# Substitutions in a nanobody against a HicB family antitoxin

The target was a type II toxin-antitoxin system HicB family antitoxin from Verrucomicrobiota.

Target sequence: MKTIHAVFQNDGEWFIARCLDLPVTTQGKTLAAAKKNLQEAVELYLETWGKSKKFRPAREVYLTSMEVSG

Starting nanobody, numbered sequentially along the chain: QVQLQESGGGLVQPGGSLRLSCAASGFTISGSTMNWVRQAPGEGREWVSSIFVRSNYKYYADSVKGRFTIARDNVKNTLYLLMDSLKSDDTAVYYCARGRPNFIIGGIGLDSWGQGTQVTVSS

In silico complex, binder last:
């Protein structure tokens, strides 16, 4: 069992799930679908490359919003 | 039958630009994830860029961010890679490949490949 970190973005029609620890990104029509797809994609990545590449997830991730001019 | 055919490669000076094309037949790219992967002489394959064609979400390797743009034309069923600010390290054969729907996994799960187009960046 391994823990990964992901950011989800909703851009109207799609949820985009981007893994922060691995080069894996998925999409789904709902948040739940995007998350399920992300789990499957990460598991495929780890099955394919996990033994030959180092995997070191971040210990702590901060997510925030800020206002900027523009 | 699924077929991918790249074109647009060539010899270019450092700092120059090229546009690669990948014409798809036997399937509609709008239902797919499409990918660019490159292979330099004596090296393994390196994932370059991917796109979820329907959502137009684009993803890039760190080595090409800010310089390369992946694009598509659903009417022509064609994938593009717009390459700017080319460096000698970009010299490689560039492949177009179809991926699994809804998954971009850094060059994994690609089931159909083109023959490749050579890009050479030299002074």
């Amino acid at each position: 069992m391994k823990t990964i970190h992901a950011v989800f973005q909703n851009d109207g029609e799609w949820f985009i799930a981007r893994c922060l620890d691995l080069p894996v990104t998925t999409q789904g029509k709902t948040l739940a679908a995007a998350k399920k797809n992300l789990q499957e994609a990460v598991e495929l990545y780890l099955e394919t490359w996990g033994k030959s590449k180092k995997f070191r997830p971040a210990r702590e991730v901060y997510l925030t919003s800020m206002e900027v001019s523009g | 039958q699924v077929q991918l055919q790249e074109s647009g490669g060539g010899l270019v000076q450092p700092g120059g630009s090229l546009r690669l094309s990948c014409a798809a037949s036997g399937f509609t790219i709008s239902g797919s994830t499409m990918n660019w992967v490159r292979q330099a002489p004596g090296e393994g394959r390196e994932w370059v860029s991917s796109i979820f064609v329907r959502s137009n979400y684009k993803y890039y390797a760190d080595s090409v961010k800010g310089r390369f743009t992946i694009a598509r034309d659903n009417v022509k069923n064609t994938l593009y890679l717009l390459m700017d600010s080319l460096k000698s390290d970009d010299t490689a054969v560039y492949y177009c490949a179809r991926g699994r729907p809804n998954f971009i996994i850094g060059g994994i799960g690609l089931d159909s490949w083109g023959q490749g187009t050579q890009v050479t960046v030299s002074s």

Every structure and outcome here was predicted by computation, and none was measured in an assay.

## Step 1: N102Y

N102Y, in CDR3, left the predicted stability of the complex about unchanged. The asparagine had rested against target Q27, hydrogen bonding to it through both backbone and side chain. The tyrosine could not be placed reliably, so it was unclear why it was tolerated. The starting design was kept.

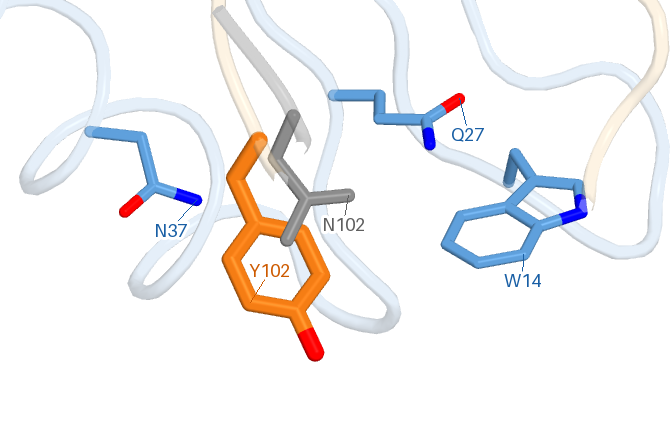
N102Y with target W14, Q27 and N37, showing the old side chain in gray, the new one in orange and the target's residues in blue. In every panel, a dashed line is a polar contact in that particular model; the text follows the consensus of the predictions, so the two can differ.

## Step 2: I104F

For I104F, also in CDR3, the takeaway was that predicted binding held steady. The isoleucine had touched T25, on a target strand, and their backbones shared a hydrogen bond. Such a bond can accommodate different side chains, which might explain the tolerance, but the phenylalanine's position was uncertain. The substitution was not carried forward.

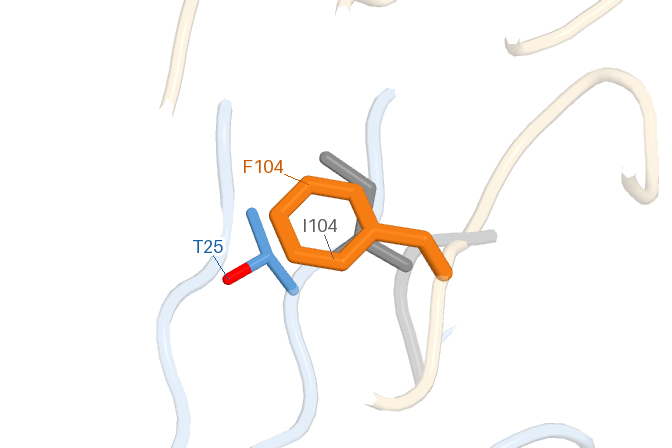
I104F with target T25.

## Step 3: G107L

With G107L in CDR3, predicted binding came out far stronger than for the starting design, making this the best design so far. Neither glycine nor leucine made steady contact with the target, but the interface shifted elsewhere. Binder Y57 gained packing and a hydrogen bond with target D11, and binder Y59 reached target T25. Meanwhile, binder I104 and I105 lost their packing against target T25 and Y45, respectively, and binder G106 lost its backbone hydrogen bond to target P23.

The benefit therefore seemed indirect. Replacing a flexible glycine may have restricted the loop and changed how the nanobody sat.

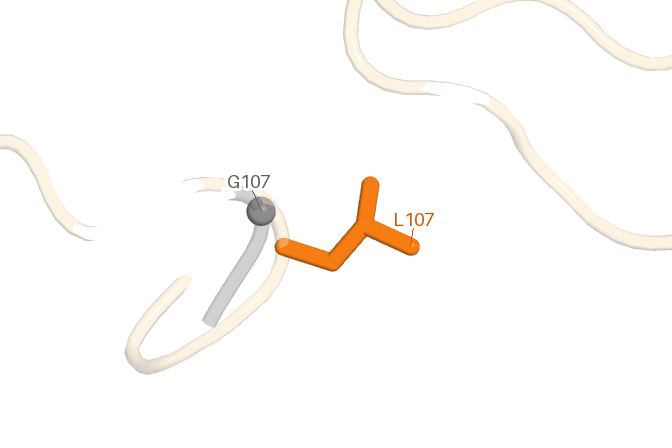
G107L, with no target residue near enough to be drawn.

## Step 4: I105V

I105V in CDR3 brought predicted binding down from the best design so far and was dropped. The shorter valine kept contact with target V24 but exchanged L44 for Y45 on the target helix. Nearby, binder F103 moved from target N37 to L44, while binder N102 picked up N37. This rearrangement may have mattered more than the small loss of bulk.

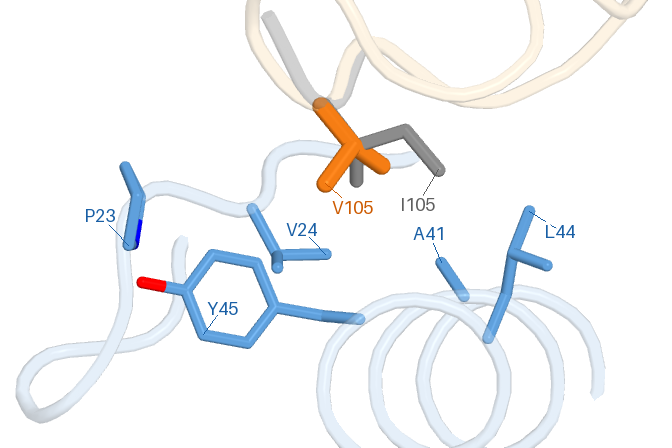
I105V with target P23, V24, A41, L44 and Y45.

## Step 5: Y57V

After Y57V in CDR2, the complex was expected to form less readily, so tyrosine stayed. It had lain against target I16 and D11 and hydrogen bonded to the latter. Valine retained only I16, presumably because it lacked both the reach and the hydroxyl to engage the aspartate.

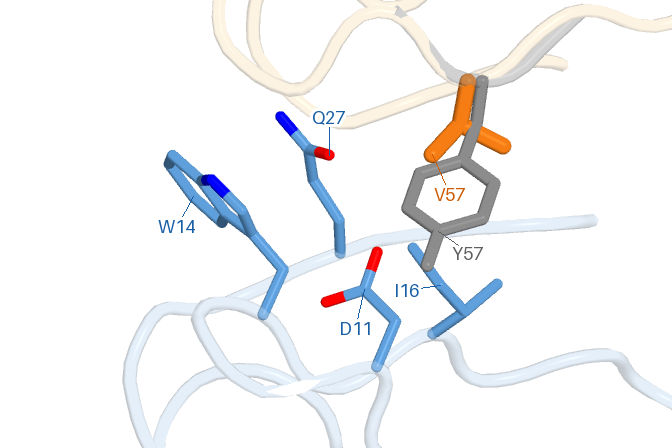
Y57V with target D11, W14, I16 and Q27.

## Step 6: F52I

F52I in CDR2 destabilized the modelled complex and was set aside. The phenylalanine had covered T25, T26 and Q27 along the target strand, whereas isoleucine reached only Q27. Binder Y57 also let go of target D11, and binder Y59 of target T25.

Binder Y57 and I104 gained packing against T25, and binder R100 formed a salt bridge with target E40, but these did not compensate. A flat ring seemed to suit this strand better than a branched chain.

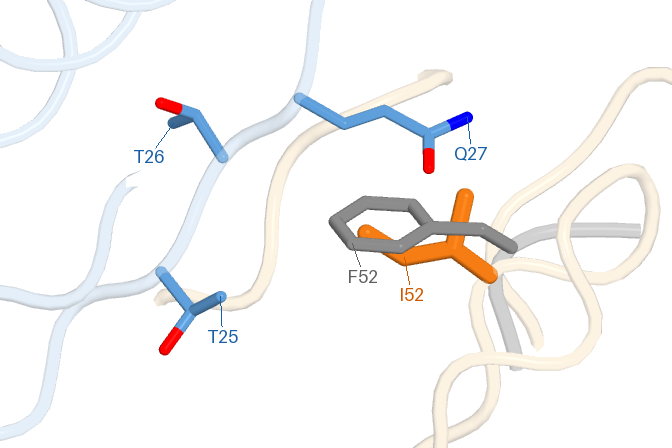
F52I with target T25, T26 and Q27.

## Step 7: I105A

For I105A in CDR3, computed binding held steady, and the best design so far stayed as it was. Alanine kept the contact with target V24 and gave up L44, while binder F103 lost target N37 and E40. A large side chain was apparently not essential here. The contacts did not explain why alanine was tolerated when valine was not.

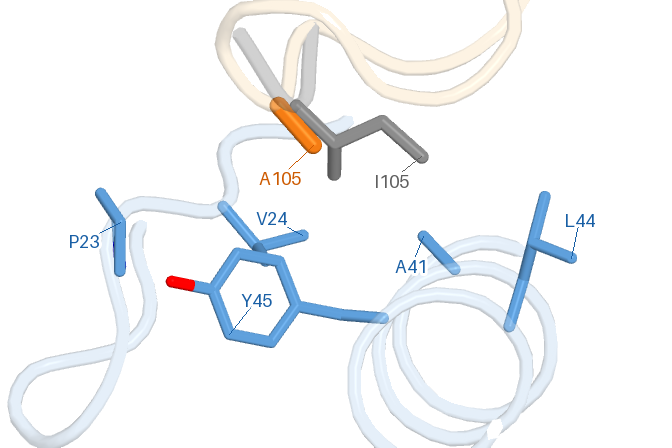
I105A with target P23, V24, A41, L44 and Y45.

## Step 8: N102L

With N102L in CDR3, predicted binding came out far weaker than for the best design so far, and asparagine was retained. Leucine is similar in size but cannot make the side-chain hydrogen bond to target Q27. That was a plausible cost, though the leucine had no dependable placement, and tyrosine's neutral result before G107L suggested that asparagine was not always required.

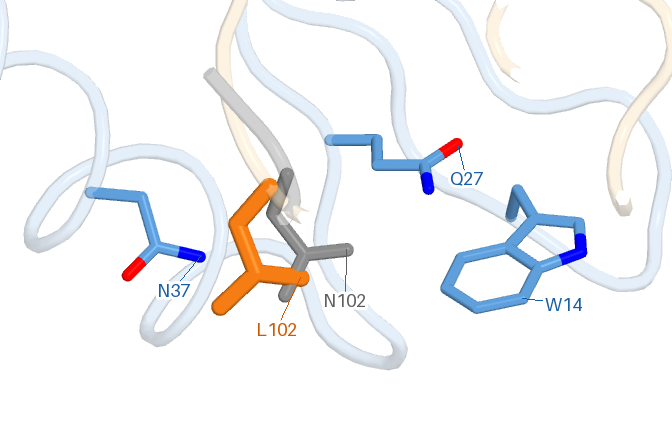
N102L with target W14, Q27 and N37.

## Step 9: S55F

S55F in CDR2 sent predicted binding sharply down and was discarded. The serine had nestled against target W14 and hydrogen bonded to target Q27. Where the phenylalanine would sit remained unresolved, but it has no hydroxyl and may have been too large for the space.

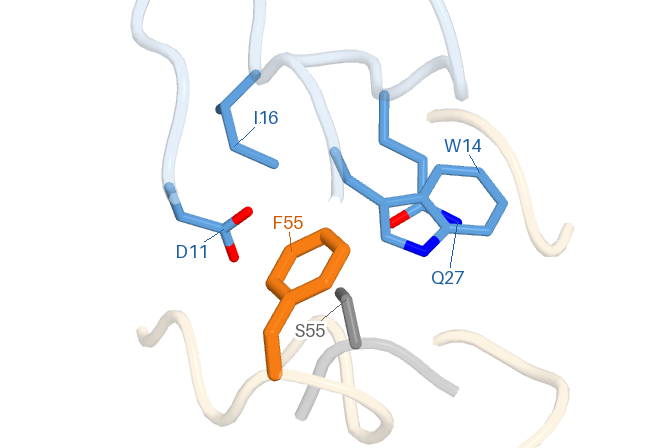
S55F with target D11, W14, I16 and Q27.

## Step 10: R54D

After R54D in CDR2, the complex was expected to form about as readily, and the substitution was not adopted. Aspartate leaned on target W14 as arginine had, and the backbone of binder V53 gained a hydrogen bond to target Q27. Tolerance of a charge reversal suggested that charge mattered little at this position.

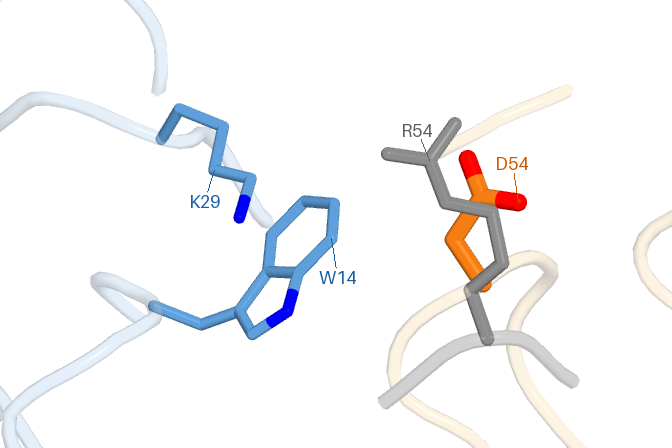
R54D with target W14 and K29.

## Step 11: N102Q

N102Q in CDR3 destabilized the predicted complex and was not kept. Glutamine preserved the backbone hydrogen bond with target Q27, but its side chain left that residue for target N37. Binder F103 traded target N37 and E40 for L44, and binder I105 gained target Y45. The extra methylene probably carried the amide out of position for bonding to Q27.

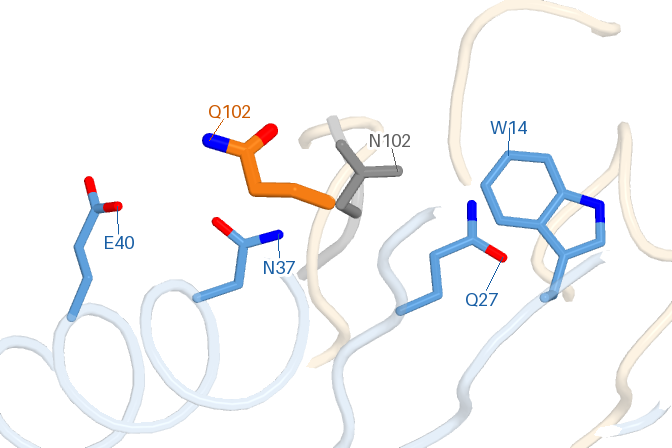
N102Q with target W14, Q27, N37 and E40.

## Step 12: F52L

The takeaway for F52L in CDR2 was that predicted binding deteriorated greatly, so phenylalanine stayed. Like isoleucine, leucine held on to target Q27 but lost T25 and T26. Binder Y57 again parted from target D11, and binder F103 from target N37, although binder I105 gained target Y45. Hydrophobicity alone did not appear to replace the ring's broad face.

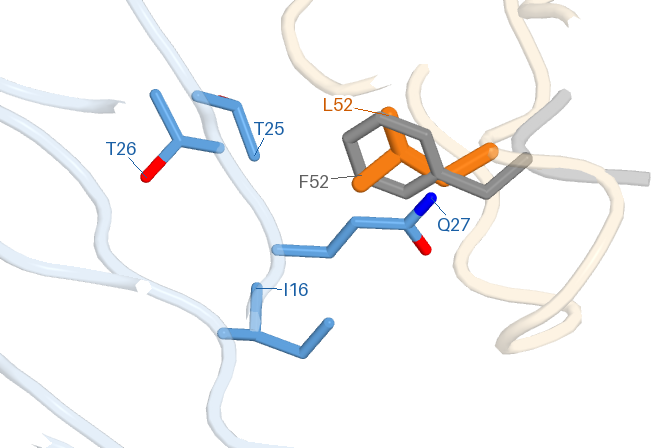
F52L with target I16, T25, T26 and Q27.

## Step 13: I104L

With I104L in CDR3, predicted binding came out stronger, and the substitution joined G107L in the best design so far. Leucine kept the backbone hydrogen bond to target T25 and restored the packing against it that isoleucine had lost in step 3. Moving the branch one carbon farther from the backbone may have let the side chain settle against the threonine.

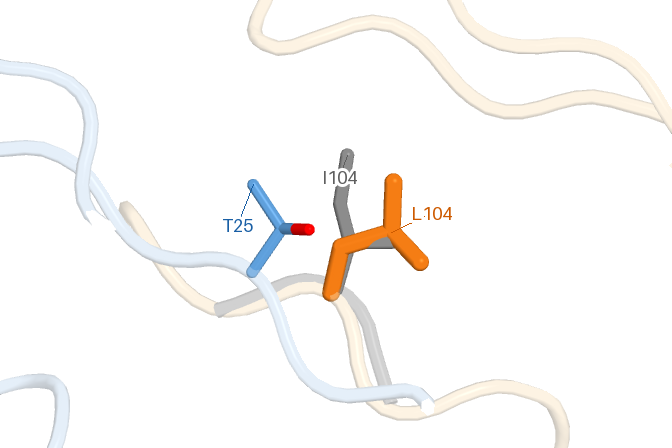
I104L with target T25.

## Step 14: F103Q

F103Q in CDR3 moved predicted binding up from the best design so far and was carried forward. The phenylalanine had contacted T26 on the target strand and N37, E40 and A41 on the target helix. Glutamine stayed against T26 and A41, gave up N37, and replaced the packing at E40 with a hydrogen bond. Binder I105 lost contact with target V24.

An amide that can donate a hydrogen bond was probably a better neighbor for the glutamate than a nonpolar ring.

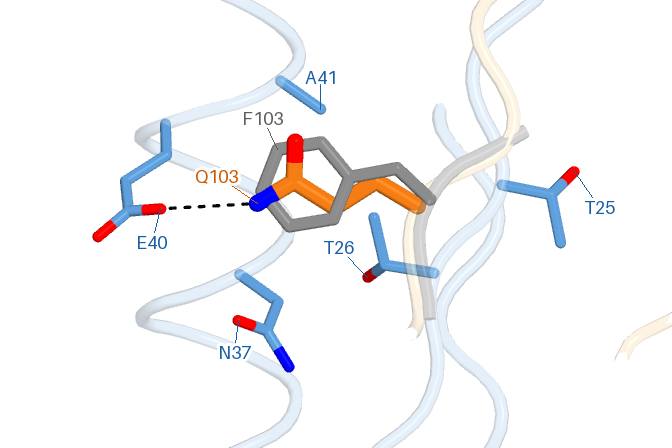
F103Q with target T25, T26, N37, E40 and A41.

## Step 15: F52L

When F52L was repeated on the design that now included I104L and F103Q, the complex was expected to form far less readily, and phenylalanine again stayed. This time the leucine could not be positioned with confidence. The CDR3 changes had apparently not relieved the need for the CDR2 ring across target T25, T26 and Q27.

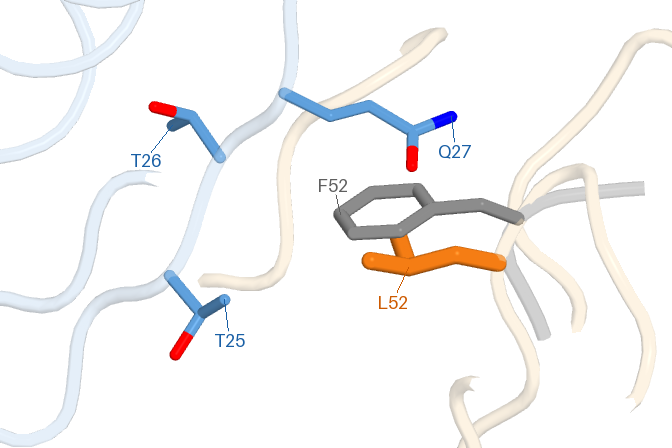
F52L with target T25, T26 and Q27.

## Step 16: N102T

N102T in CDR3 destabilized the modelled complex and was dropped. Threonine maintained the backbone bond to target Q27 but lost asparagine's side-chain interactions with it. It hydrogen bonded to target N37 instead, and binder Q103 gained a bond to that residue's backbone. As with N102Q, engaging N37 seemed a poor exchange for the hold on Q27.

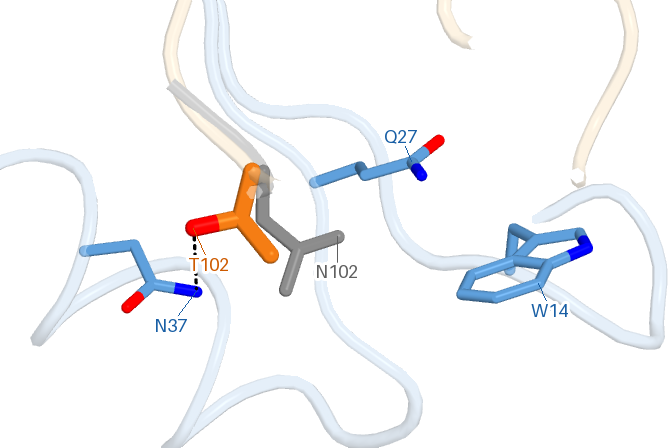
N102T with target W14, Q27 and N37.

## Step 17: S55V

For S55V in CDR2, computed binding deteriorated severely, and serine was retained. Valine still touched target W14 but could not hydrogen bond to target Q27. The salt bridge between binder R100 and target E40, present in the best design so far, also disappeared. So large a penalty from a fairly small residue pointed to the serine's hydroxyl, although crowding and the lost salt bridge may have contributed.

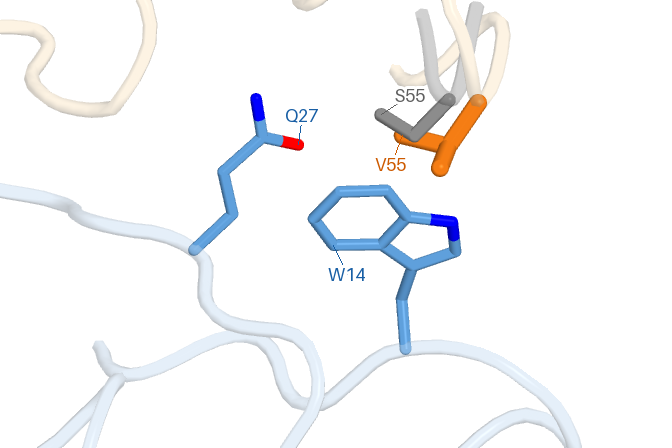
S55V with target W14 and Q27.

## Step 18: S55Y

With S55Y in CDR2, predicted binding came out far weaker than for the best design so far, which was kept. The tyrosine had no trustworthy placement to compare with serine's contacts at target W14 and Q27. Its hydroxyl sits at the far end of a bulky ring and probably could not stand in for one close to the backbone.

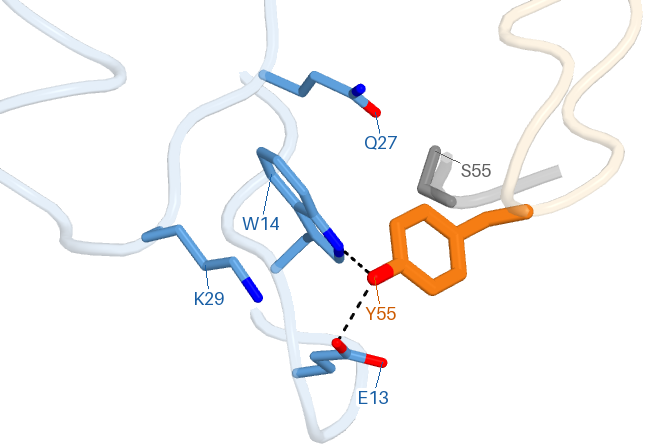
S55Y with target E13, W14, Q27 and K29.

## The design with F103Q, I104L and G107L

The best design overall carried F103Q, I104L and G107L, all in CDR3. Its predicted binding was far better than that of the starting design, and its interface was modelled with moderate confidence.

Final sequence: QVQLQESGGGLVQPGGSLRLSCAASGFTISGSTMNWVRQAPGEGREWVSSIFVRSNYKYYADSVKGRFTIARDNVKNTLYLLMDSLKSDDTAVYYCARGRPNQLIGLIGLDSWGQGTQVTVSS

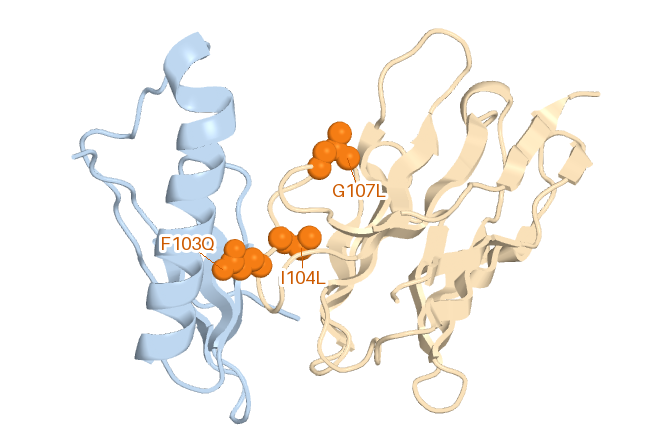
The whole final complex, with the target in pale blue, the binder in pale orange and the side chains of F103Q, I104L and G107L as orange spheres.

The predictions favored a binder that gripped the target strand from T25 to Q27 with both CDR2 and CDR3. In CDR2, that meant an aromatic F52 across the strand, a small polar S55 bonding to target Q27 beside W14, and Y57 reaching target D11. In CDR3, positions 102 and 104 paired with the strand's backbone, with asparagine at 102 also engaging target Q27 through its side chain and leucine at 104 resting against target T25.

Toward the target helix, the predictions favored glutamine at binder position 103, hydrogen bonded to E40. Binder R100 formed a salt bridge with that same glutamate, and binder I108 lay against target L44, Y45, T48 and W49, though neither position was varied. Leucine was strongly preferred over glycine at binder position 107 despite making no steady contact, while position 54 tolerated a charge reversal and 105 accepted alanine.

The binder substitutions to avoid, on these predictions, were branched aliphatic residues at 52, valine or aromatic residues at 55, valine at 57 or 105, and leucine, glutamine or threonine at 102.